# Mutating a minibinder against a MOFRL domain-containing protein

The target is a MOFRL domain-containing protein from a Planctomycetaceae bacterium.

Target sequence: MGEQLGYEVVDAGSNNTGEATDVGRGLARDCLRRSQTRGASDRPVCILSGGEPVVRLAPAGERGLGGRNQQLALAALEELSGKGGEPFPQNIVVLSGGTDGEDGPTDAAGGWASAGVAESAQRLGLVPGRFLARNDAYHFLEATGGLLKTGPTHTNVMDLRVALVG

Starting binder sequence: MEAARAALKELLKLAKNPEEAKAVIKIALGIFVVFVKEGILPKRDFRKEAKKVVKAAERKFGGELDDFDVDELIDEFEKRLD

Here is the predicted structure of the unmutated complex.
């Protein structure tokens, strides 16, 4: 086991698996599983994966503002927070962003989930599931400080997901 | 930190030209801002880590990168940490 190379590249070999919410939940569950099975002396893990998931859209009249990376990140936040508002794990960060800097029709490249973002959401009374159902992740992440902003680049190499388990 | 930086350098290998390299640099800088905000990367190390990614891009693409824009870009992202 390479100590300096404690990260693992998740090669999605297939296309995707489908829907951004499902991808985010799956990545979150993987992070949680790794966190629960690791000992205190194990090295931090960095999971890197790429791919462009699709987004299941709410009806147009009910649809909010967001993109596939923001949807993915918010789904990970919901999954790691638990249904009863349980604390988001302090050692996990999940981030998703596109290299073109514009996730969906927004000015953000994507977003991230962390204990800080989850705490802010609880303080503000924001419920991730309501925003996910409407594809309105932008406003959730804007209010909680979880938007990844890089500015537009006009060139897209790929969408990138980074997950850290400390 | 080394794991995250190594992952970003692997992403840079996917860039096929200087414009894609600039796009990768921008996403990397944004990610480093997040790492500082989340306590993963000390604020005082931000510029050093950012320049390591830039050096990898320069090694791959040489003088085709616009180096004066890189320092300005790093300054722009670093301001978000204030």
């Amino acid at each position: 086991m390479g100590e300096q190379l404690g990260y693992e590249v998740v090669d999605a070999g297939s296309n995707n698996t489908g829907e951004a919410t499902d991808v985010g939940r799956g990545l979150a569950r993987d992070c949680l599983r790794r966190s629960q099975t690791r000992g205190a002396s194990d090295r931090p893990v960095c999971i890197l994966s790429g791919g462009e998931p699709v987004v299941r859209l709410a009806p147009a009249g009910e649809r909010g503002l967001g993109g596939r990376n923001q949807q993915l990140a918010l789904a990970a936040l919901e999954e790691l927070s638990g249904k009863g508002g349980e604390p988001f794990p302090q050692n996990i960060v999940v981030l998703s962003g596109g290299t073109d800097g514009e996730d969906g029709p927004t000015d953000a490249a994507g977003g991230w989930a962390s204990a800080g973002v989850a705490e802010s959401a609880q303080r503000l009374g924001l419920v991730p599931g309501r925003f996910l159902a409407r594809n309105d992740a932008y406003h959730f992440l804007e209010a909680t400080g979880g938007l990844l902003k890089t500015g537009p680049t006009h060139t897209n190499v790929m969408d990138l997901r980074v997950a850290l388990v400390g | 930190m080394e794991a995250a930086r190594a992952a970003l350098k692997e992403l840079l290998k996917l860039a096929k030209n200087p414009e894609e390299a600039k796009a990768v640099i921008k996403i990397a800088l944004g990610i480093f801002v997040v790492f500082v905000k989340e306590g993963i990367l000390p604020k005082r190390d931000f510029r050093k880590e950012a320049k390591k990614v830039v050096k990898a891009a320069e090694r791959k693409f040489g003088g085709e990168l616009d180096d004066f824009d890189v320092d300005e870009l790093i300054d722009e992202f670093e301001k978000r940490l204030d």

All structures and binding effects described here are computed predictions, not measurements.

## Round 1: A6V and L11I

Problem: Does the A6V/L11I variant gain or lose predicted affinity compared with the starting binder?

Solution: It gains predicted affinity and becomes the best design so far. Both positions lie in binder helix 1. Leu11 rests against the target's Met158 and Leu160, whereas Ile11 reaches Leu48 and Leu160. Ala6 only grazes target Tyr7, and Val6 has no stable contact here. Isoleucine's branched shape may suit those strand leucines, though neither mutation is tested alone.

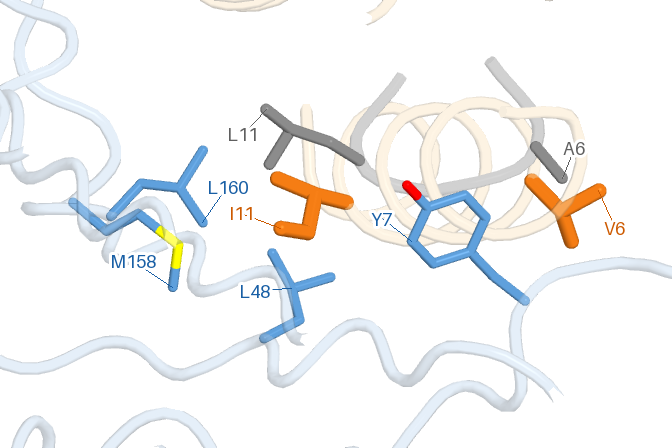
L11I and A6V near target Tyr7, Leu48, Met158 and Leu160, with old side chains in gray, new ones in orange and target residues in blue. Throughout, dashed lines are the polar contacts of just the one model drawn; the description keeps to bonds found in a majority of the models.

## Round 2: I27F and R80Q

Problem: What is the verdict on I27F with R80Q: tighter, looser or the same predicted binding?

Solution: Tighter in the model, so both carry forward. In binder helix 2, Ile27 touches the target's Thr99 and Thr150, while Phe27 spreads across Gly97, Gly98, Thr99, Leu148 and Leu160. Glycines have no side chain, which leaves room for a flat ring. Gln80, in helix 4, keeps the hydrogen bond that Arg80 makes to the backbone of target Lys149. The ring is a plausible contributor, but the pair shares the result.

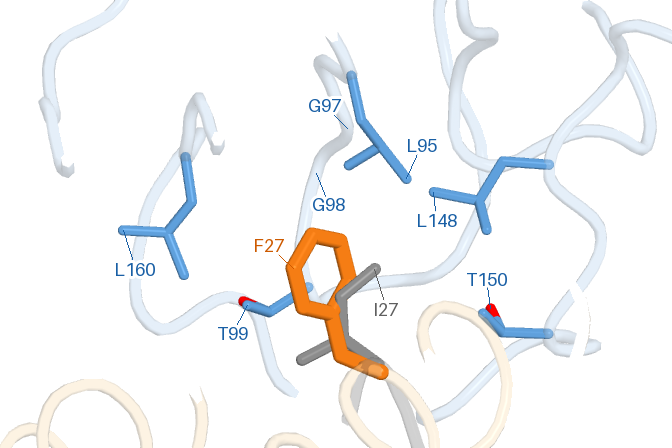
I27F beside target Gly97, Gly98, Thr99, Leu148, Thr150 and Leu160.

## Round 3: K9R, V24L and F32Y

Problem: Will K9R, V24L and F32Y let the binder engage the target more strongly?

Solution: Yes, stronger binding is predicted, and all three are kept. Val24 in binder helix 2 hardly reaches target Val157, but the longer Leu24 settles against both Val157 and Thr99. Positions 9 and 32 make no lasting target contact before or after. The added nonpolar reach is the most visible explanation, although it is not isolated.

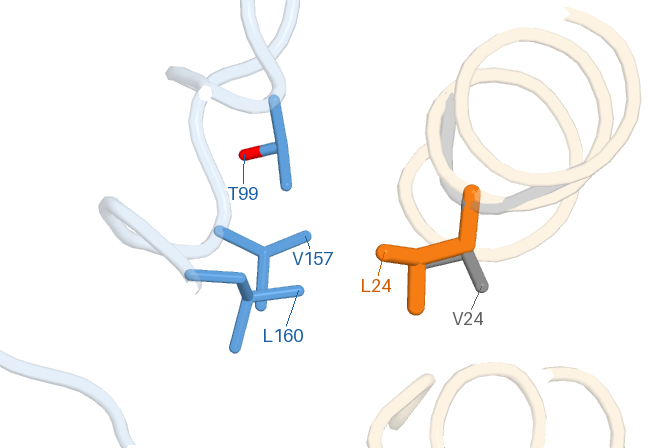
V24L with target Thr99, Val157 and Leu160.

## Round 4: F35L

Problem: Does the F35L variant gain or lose predicted affinity against the best design so far?

Solution: It loses predicted affinity, so Phe35 stays. This helix 2 ring lies against target Leu164, which the smaller leucine only brushes. Binder Glu38 also stops leaning on target Trp112. Leucine is still hydrophobic, so the loss suggests that the size and shape of the ring matter here.

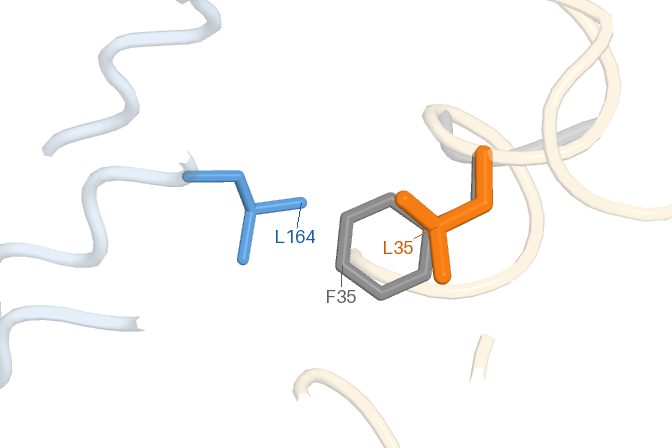
F35L next to target Leu164.

## Round 5: A3L, I11M and A23T

Problem: Is binding modelled as tighter, looser or the same with A3L, I11M and A23T?

Solution: Looser in the model, and the set is dropped. In binder helix 1, Leu3 adds the target's Cys46 and Leu164 to alanine's contact with Tyr7, while Met11 keeps Leu160 but loses Leu48. In helix 2, Thr23 retains target Thr153 and Thr155 and picks up Thr99, which binder Leu24 gives up. The larger residues may displace useful packing, but no single mutation can be blamed.

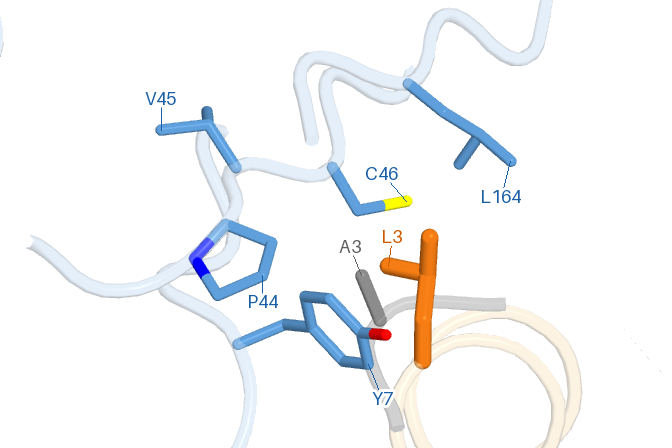
A3L near target Tyr7, Cys46 and Leu164.

## Round 6: A23Y and F35M

Problem: Will A23Y and F35M strengthen the binder's hold on the target?

Solution: No, the predicted hold is far weaker, and neither is kept. Tyr23 touches the same target loop residues as alanine, Thr153 and Thr155, while binder Lys26 loses its contact with Thr153. Met35 lacks phenylalanine's contact with target Leu164, echoing round 4. Crowding at position 23 may compound the loss of the ring at position 35.

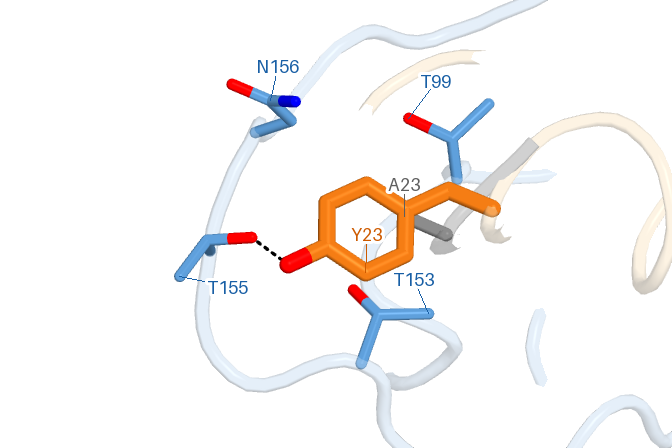
A23Y beside target Thr99, Thr153, Thr155 and Asn156.

## Round 7: K55E

Problem: Does K55E raise or lower predicted affinity?

Solution: Neither; predicted affinity is conserved, and Lys55 stays. This position in binder helix 3 makes no sustained target contact with either charge. Binder Glu38 again loses its packing against target Trp112, so that contact alone probably does not explain round 4.

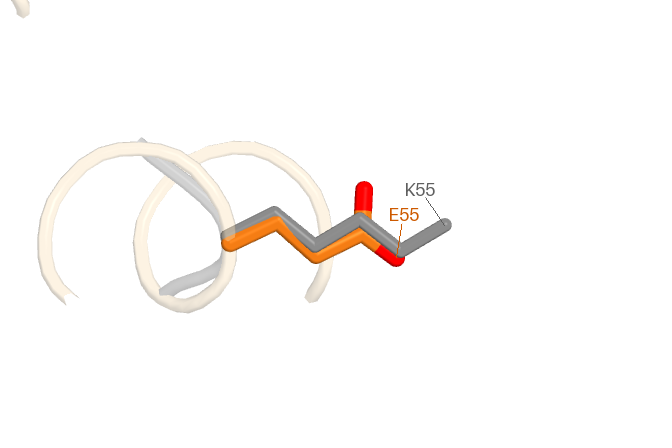
K55E, with no target residue close enough to be drawn.

## Round 8: I31V and K60R

Problem: What is the verdict on I31V with K60R: tighter, looser or the same?

Solution: Predicted binding is about the same, and the pair is set aside. Valine is one carbon smaller than isoleucine, yet position 31 in helix 2 still meets target Leu95, which may explain the tolerance. Position 60 in helix 3 stays off the interface. Elsewhere, binder Val6 shifts from target Tyr7, which it touches in the best design so far, to Val9, and binder Phe27 loses target Gly98.

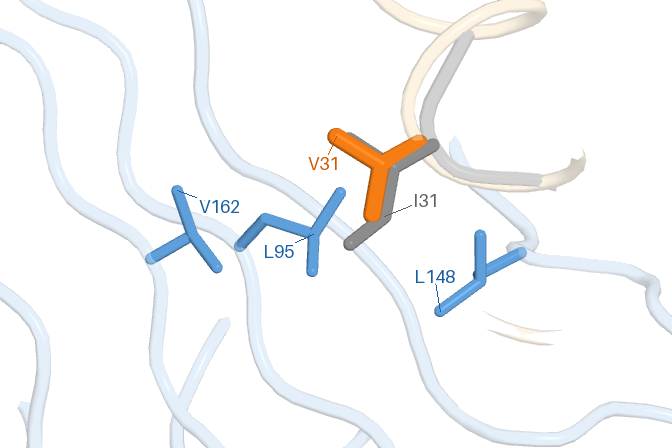
I31V with target Leu95, Leu148 and Val162.

## Round 9: V6Y and L24K

Problem: Will V6Y and L24K let the binder engage the target more strongly?

Solution: No, less strongly in the prediction, so both are discarded. Binder Tyr6 trades valine's contact with target Tyr7 for Gly2, Leu5 and Val9. Binder Lys24 only skims target Thr99 and lets go of Val157, as does binder Glu20. A charged side chain probably suits this spot less well than leucine, though the bulky tyrosine could also contribute.

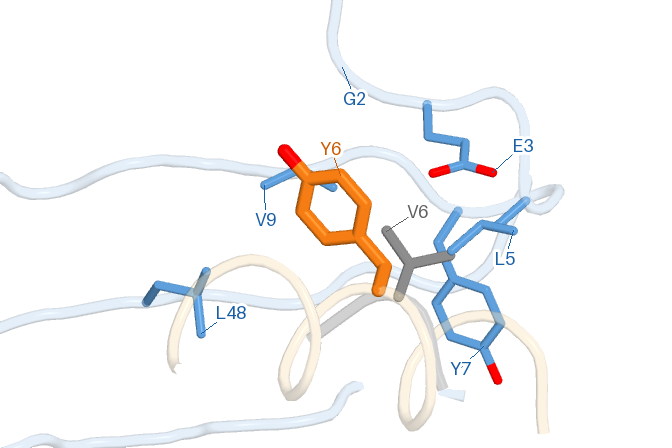
V6Y among target Gly2, Leu5, Tyr7 and Val9.

## Round 10: M1S and D71E

Problem: Does the M1S/D71E variant gain or lose predicted affinity?

Solution: It gains predicted affinity and becomes the best design so far. Neither position 1, at the binder's N-terminus, nor position 71, in helix 4, holds a target contact before or after. Binder Glu2 does come to rest against target Tyr7. Serine often stabilizes the start of a helix, but the contacts do not establish a cause.

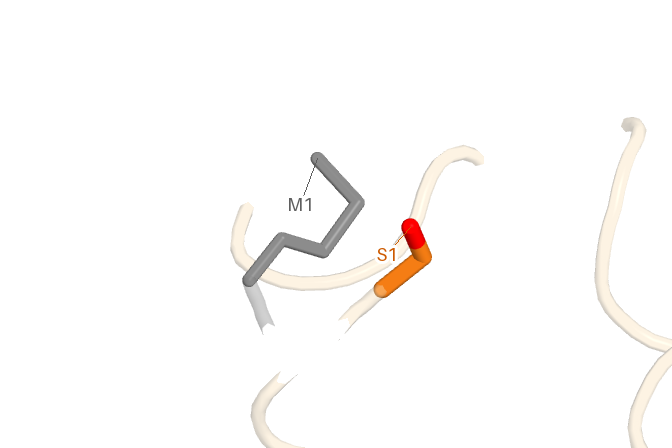
M1S, with no target residue near enough to show.

## Round 11: L14A, F77Y and Q80L

Problem: Do L14A, F77Y and Q80L give tighter, looser or the same predicted binding?

Solution: Looser in the model, and none carries forward. Leu14 in binder helix 1 covers the target's Met158 and Leu160, whereas alanine only grazes Val157 and Met158. In helix 4, Tyr77 keeps phenylalanine's contact with target Thr150 and adds a hydrogen bond to its backbone. Leu80, however, cannot make glutamine's bond to the target's Lys149 backbone, and binder Lys26 loses its bond to the Pro152 backbone. These losses seem to outweigh the new bond.

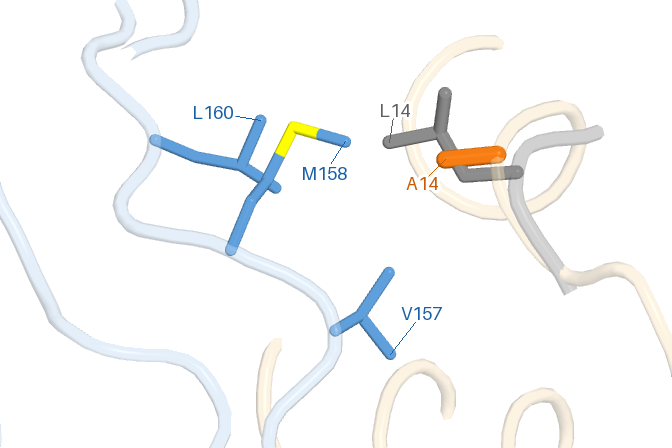
L14A near target Val157, Met158 and Leu160.

## Round 12: E10L, I11M and F27T

Problem: Will E10L, I11M and F27T make the binder engage more strongly?

Solution: No, about as strongly in the model, so the best design so far stands. Binder Leu10 meets target Leu48 as glutamate does, and Met11 meets Leu160 as isoleucine does. Thr27 keeps only target Thr99 from the broad patch beneath phenylalanine. The contacts do not explain why this costs so little. A more hydrophobic position 10 might compensate, or the ring may matter less than round 2 suggests.

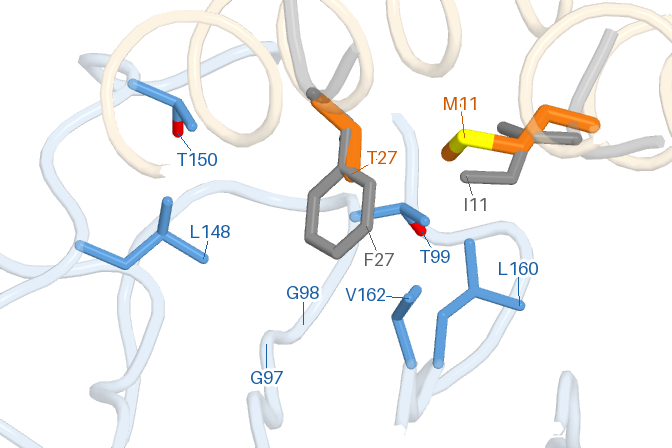
F27T and I11M near target Gly97, Gly98, Thr99, Leu148 and Leu160.

## Round 13: L8Q

Problem: Does the L8Q variant gain or lose predicted affinity?

Solution: It gains predicted affinity, and Gln8 is kept. Neither leucine nor glutamine makes a lasting target contact from this helix 1 position, and binder Ile11 even loses its contact with target Leu160. The gain belongs to this mutation alone, but the contacts do not account for it.

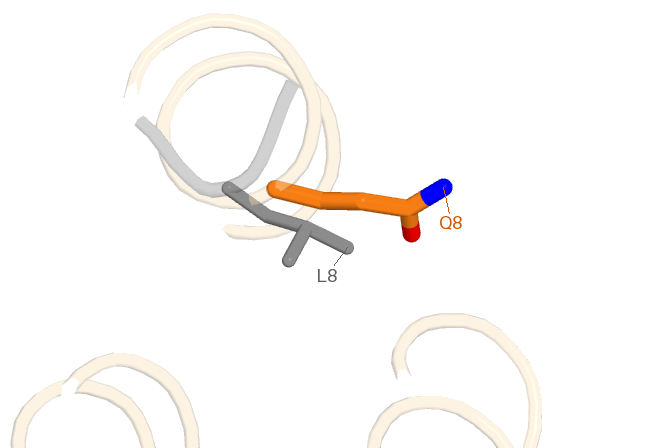
L8Q, with no target residue within drawing range.

## Round 14: V34A and K60R

Problem: What is the verdict on V34A with K60R: tighter, looser or the same?

Solution: The same in the prediction, so neither is adopted. Val34 in binder helix 2 touches the target's Leu95 and Trp112, while alanine keeps only Trp112. Binder Ile31 gains target Val162 and binder Glu38 gains packing against Trp112, which may offset the loss. Position 60 again stays clear of the target.

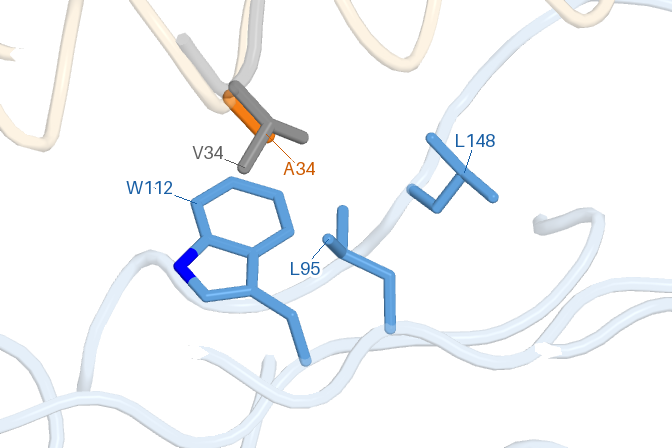
V34A with target Leu95, Trp112 and Leu148.

## Round 15: V34A and K79R

Problem: Will V34A paired with K79R strengthen binding?

Solution: No, predicted binding is about as strong, and this pair is also left behind. Binder Ala34 again gives up target Leu95, with the same new contacts from binder Ile31 and Glu38. Position 79 in helix 4 has no stable target contact as lysine or arginine. The repeat suggests that position 34 tolerates a smaller side chain.

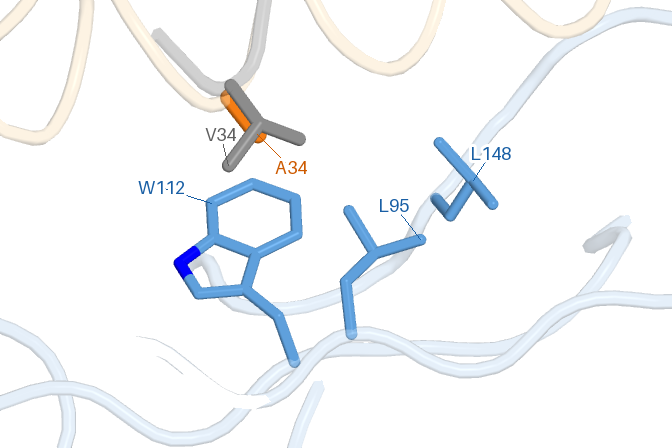
V34A beside target Leu95, Trp112 and Leu148.

## Round 16: L24M and I40M

Problem: Does the L24M/I40M variant gain or lose predicted affinity?

Solution: Neither; predicted affinity is conserved, and the best design so far is unchanged. Binder Met24 preserves leucine's contacts with target Thr99 and Val157, consistent with a preference for a long nonpolar side chain. In the loop after helix 2, Met40 rests on target Leu164, where Ile40 only brushes Tyr7, Val93 and Leu164. Binder Val6 meanwhile loses target Cys46.

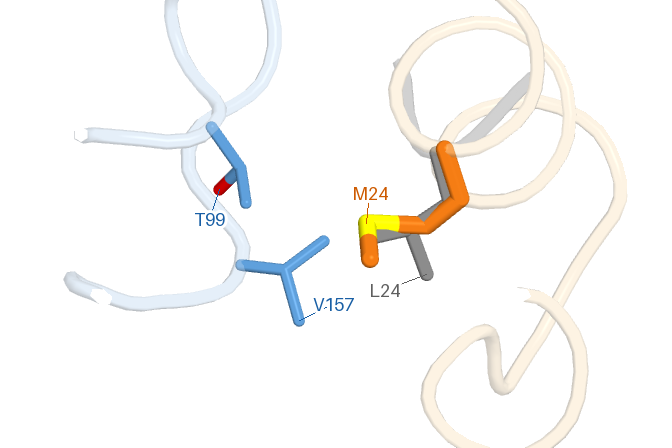
L24M against target Thr99 and Val157.

## Round 17: K51R

Problem: Is binding predicted to be tighter, looser or the same with K51R?

Solution: The same in the model, so Lys51 stays. The swap preserves a positive charge in binder helix 3, and neither side chain makes a sustained contact with the target.

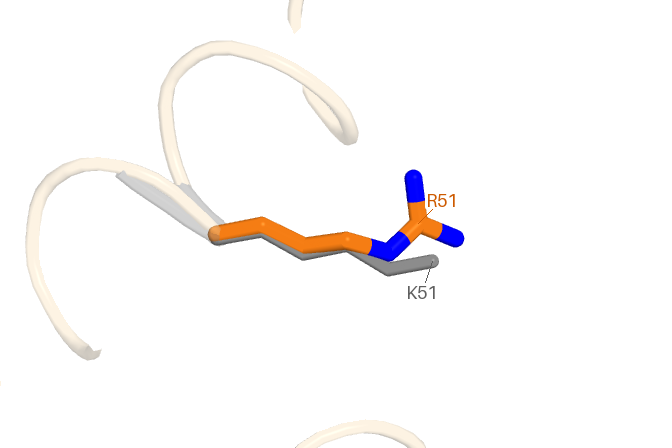
K51R, with no target residue close enough to appear.

## The final design

The best design overall comes from round 13 and carries M1S, A6V, L8Q, K9R, L11I, V24L, I27F, F32Y, D71E and R80Q. It is predicted to bind far better than the starting binder, with a confidently modelled interface.

Final binder sequence: SEAARVAQREILKLAKNPEEAKALIKFALGIYVVFVKEGILPKRDFRKEAKKVVKAAERKFGGELDDFDVEELIDEFEKQLD

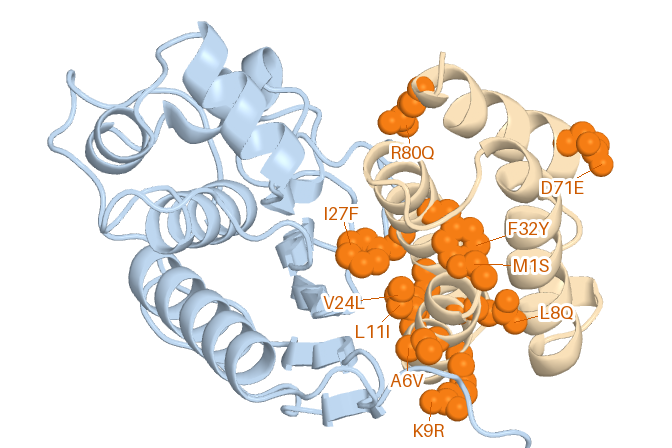
The final complex, with the target in pale blue, the binder in pale orange and side chains that differ from the start as orange spheres.

## What this target wants from a binder

The predictions favor nonpolar side chains over the target's strands and neighboring loops, mostly supplied by binder helix 2. The clearest preference is for phenylalanine at position 35, against target Leu164. Position 24 appears to suit leucine or methionine, against target Thr99 and Val157. Binder Phe27 covers the target's Gly97 to Thr99, although threonine is tolerated alongside other mutations. Positions 31 and 34, by target Leu95 and Trp112, accept somewhat smaller nonpolar residues.

In binder helix 1, the favored design places Ala3 and Val6 by target Tyr7, Glu10 by Leu48, and Leu14 over Met158 and Leu160. In helix 4, Phe77 rests on target Thr150.

Polar side chains complete the modelled interface. Binder Glu2, Lys26 and Gln80 hydrogen bond to the target backbone at Gly6, Pro152 and Lys149, respectively, and binder Glu38 bonds to target Trp112 and Ser114.

The predictions argue against replacing Phe35 with leucine or methionine. More tentatively, since these mutations come in groups, they disfavor enlarging positions 3, 6 or 23, putting lysine at 24, trimming Leu14 and removing the hydrogen bond donor at 80. The helix 3 mutations make little predicted difference, but L8Q shows that a residue away from the interface can still improve predicted binding.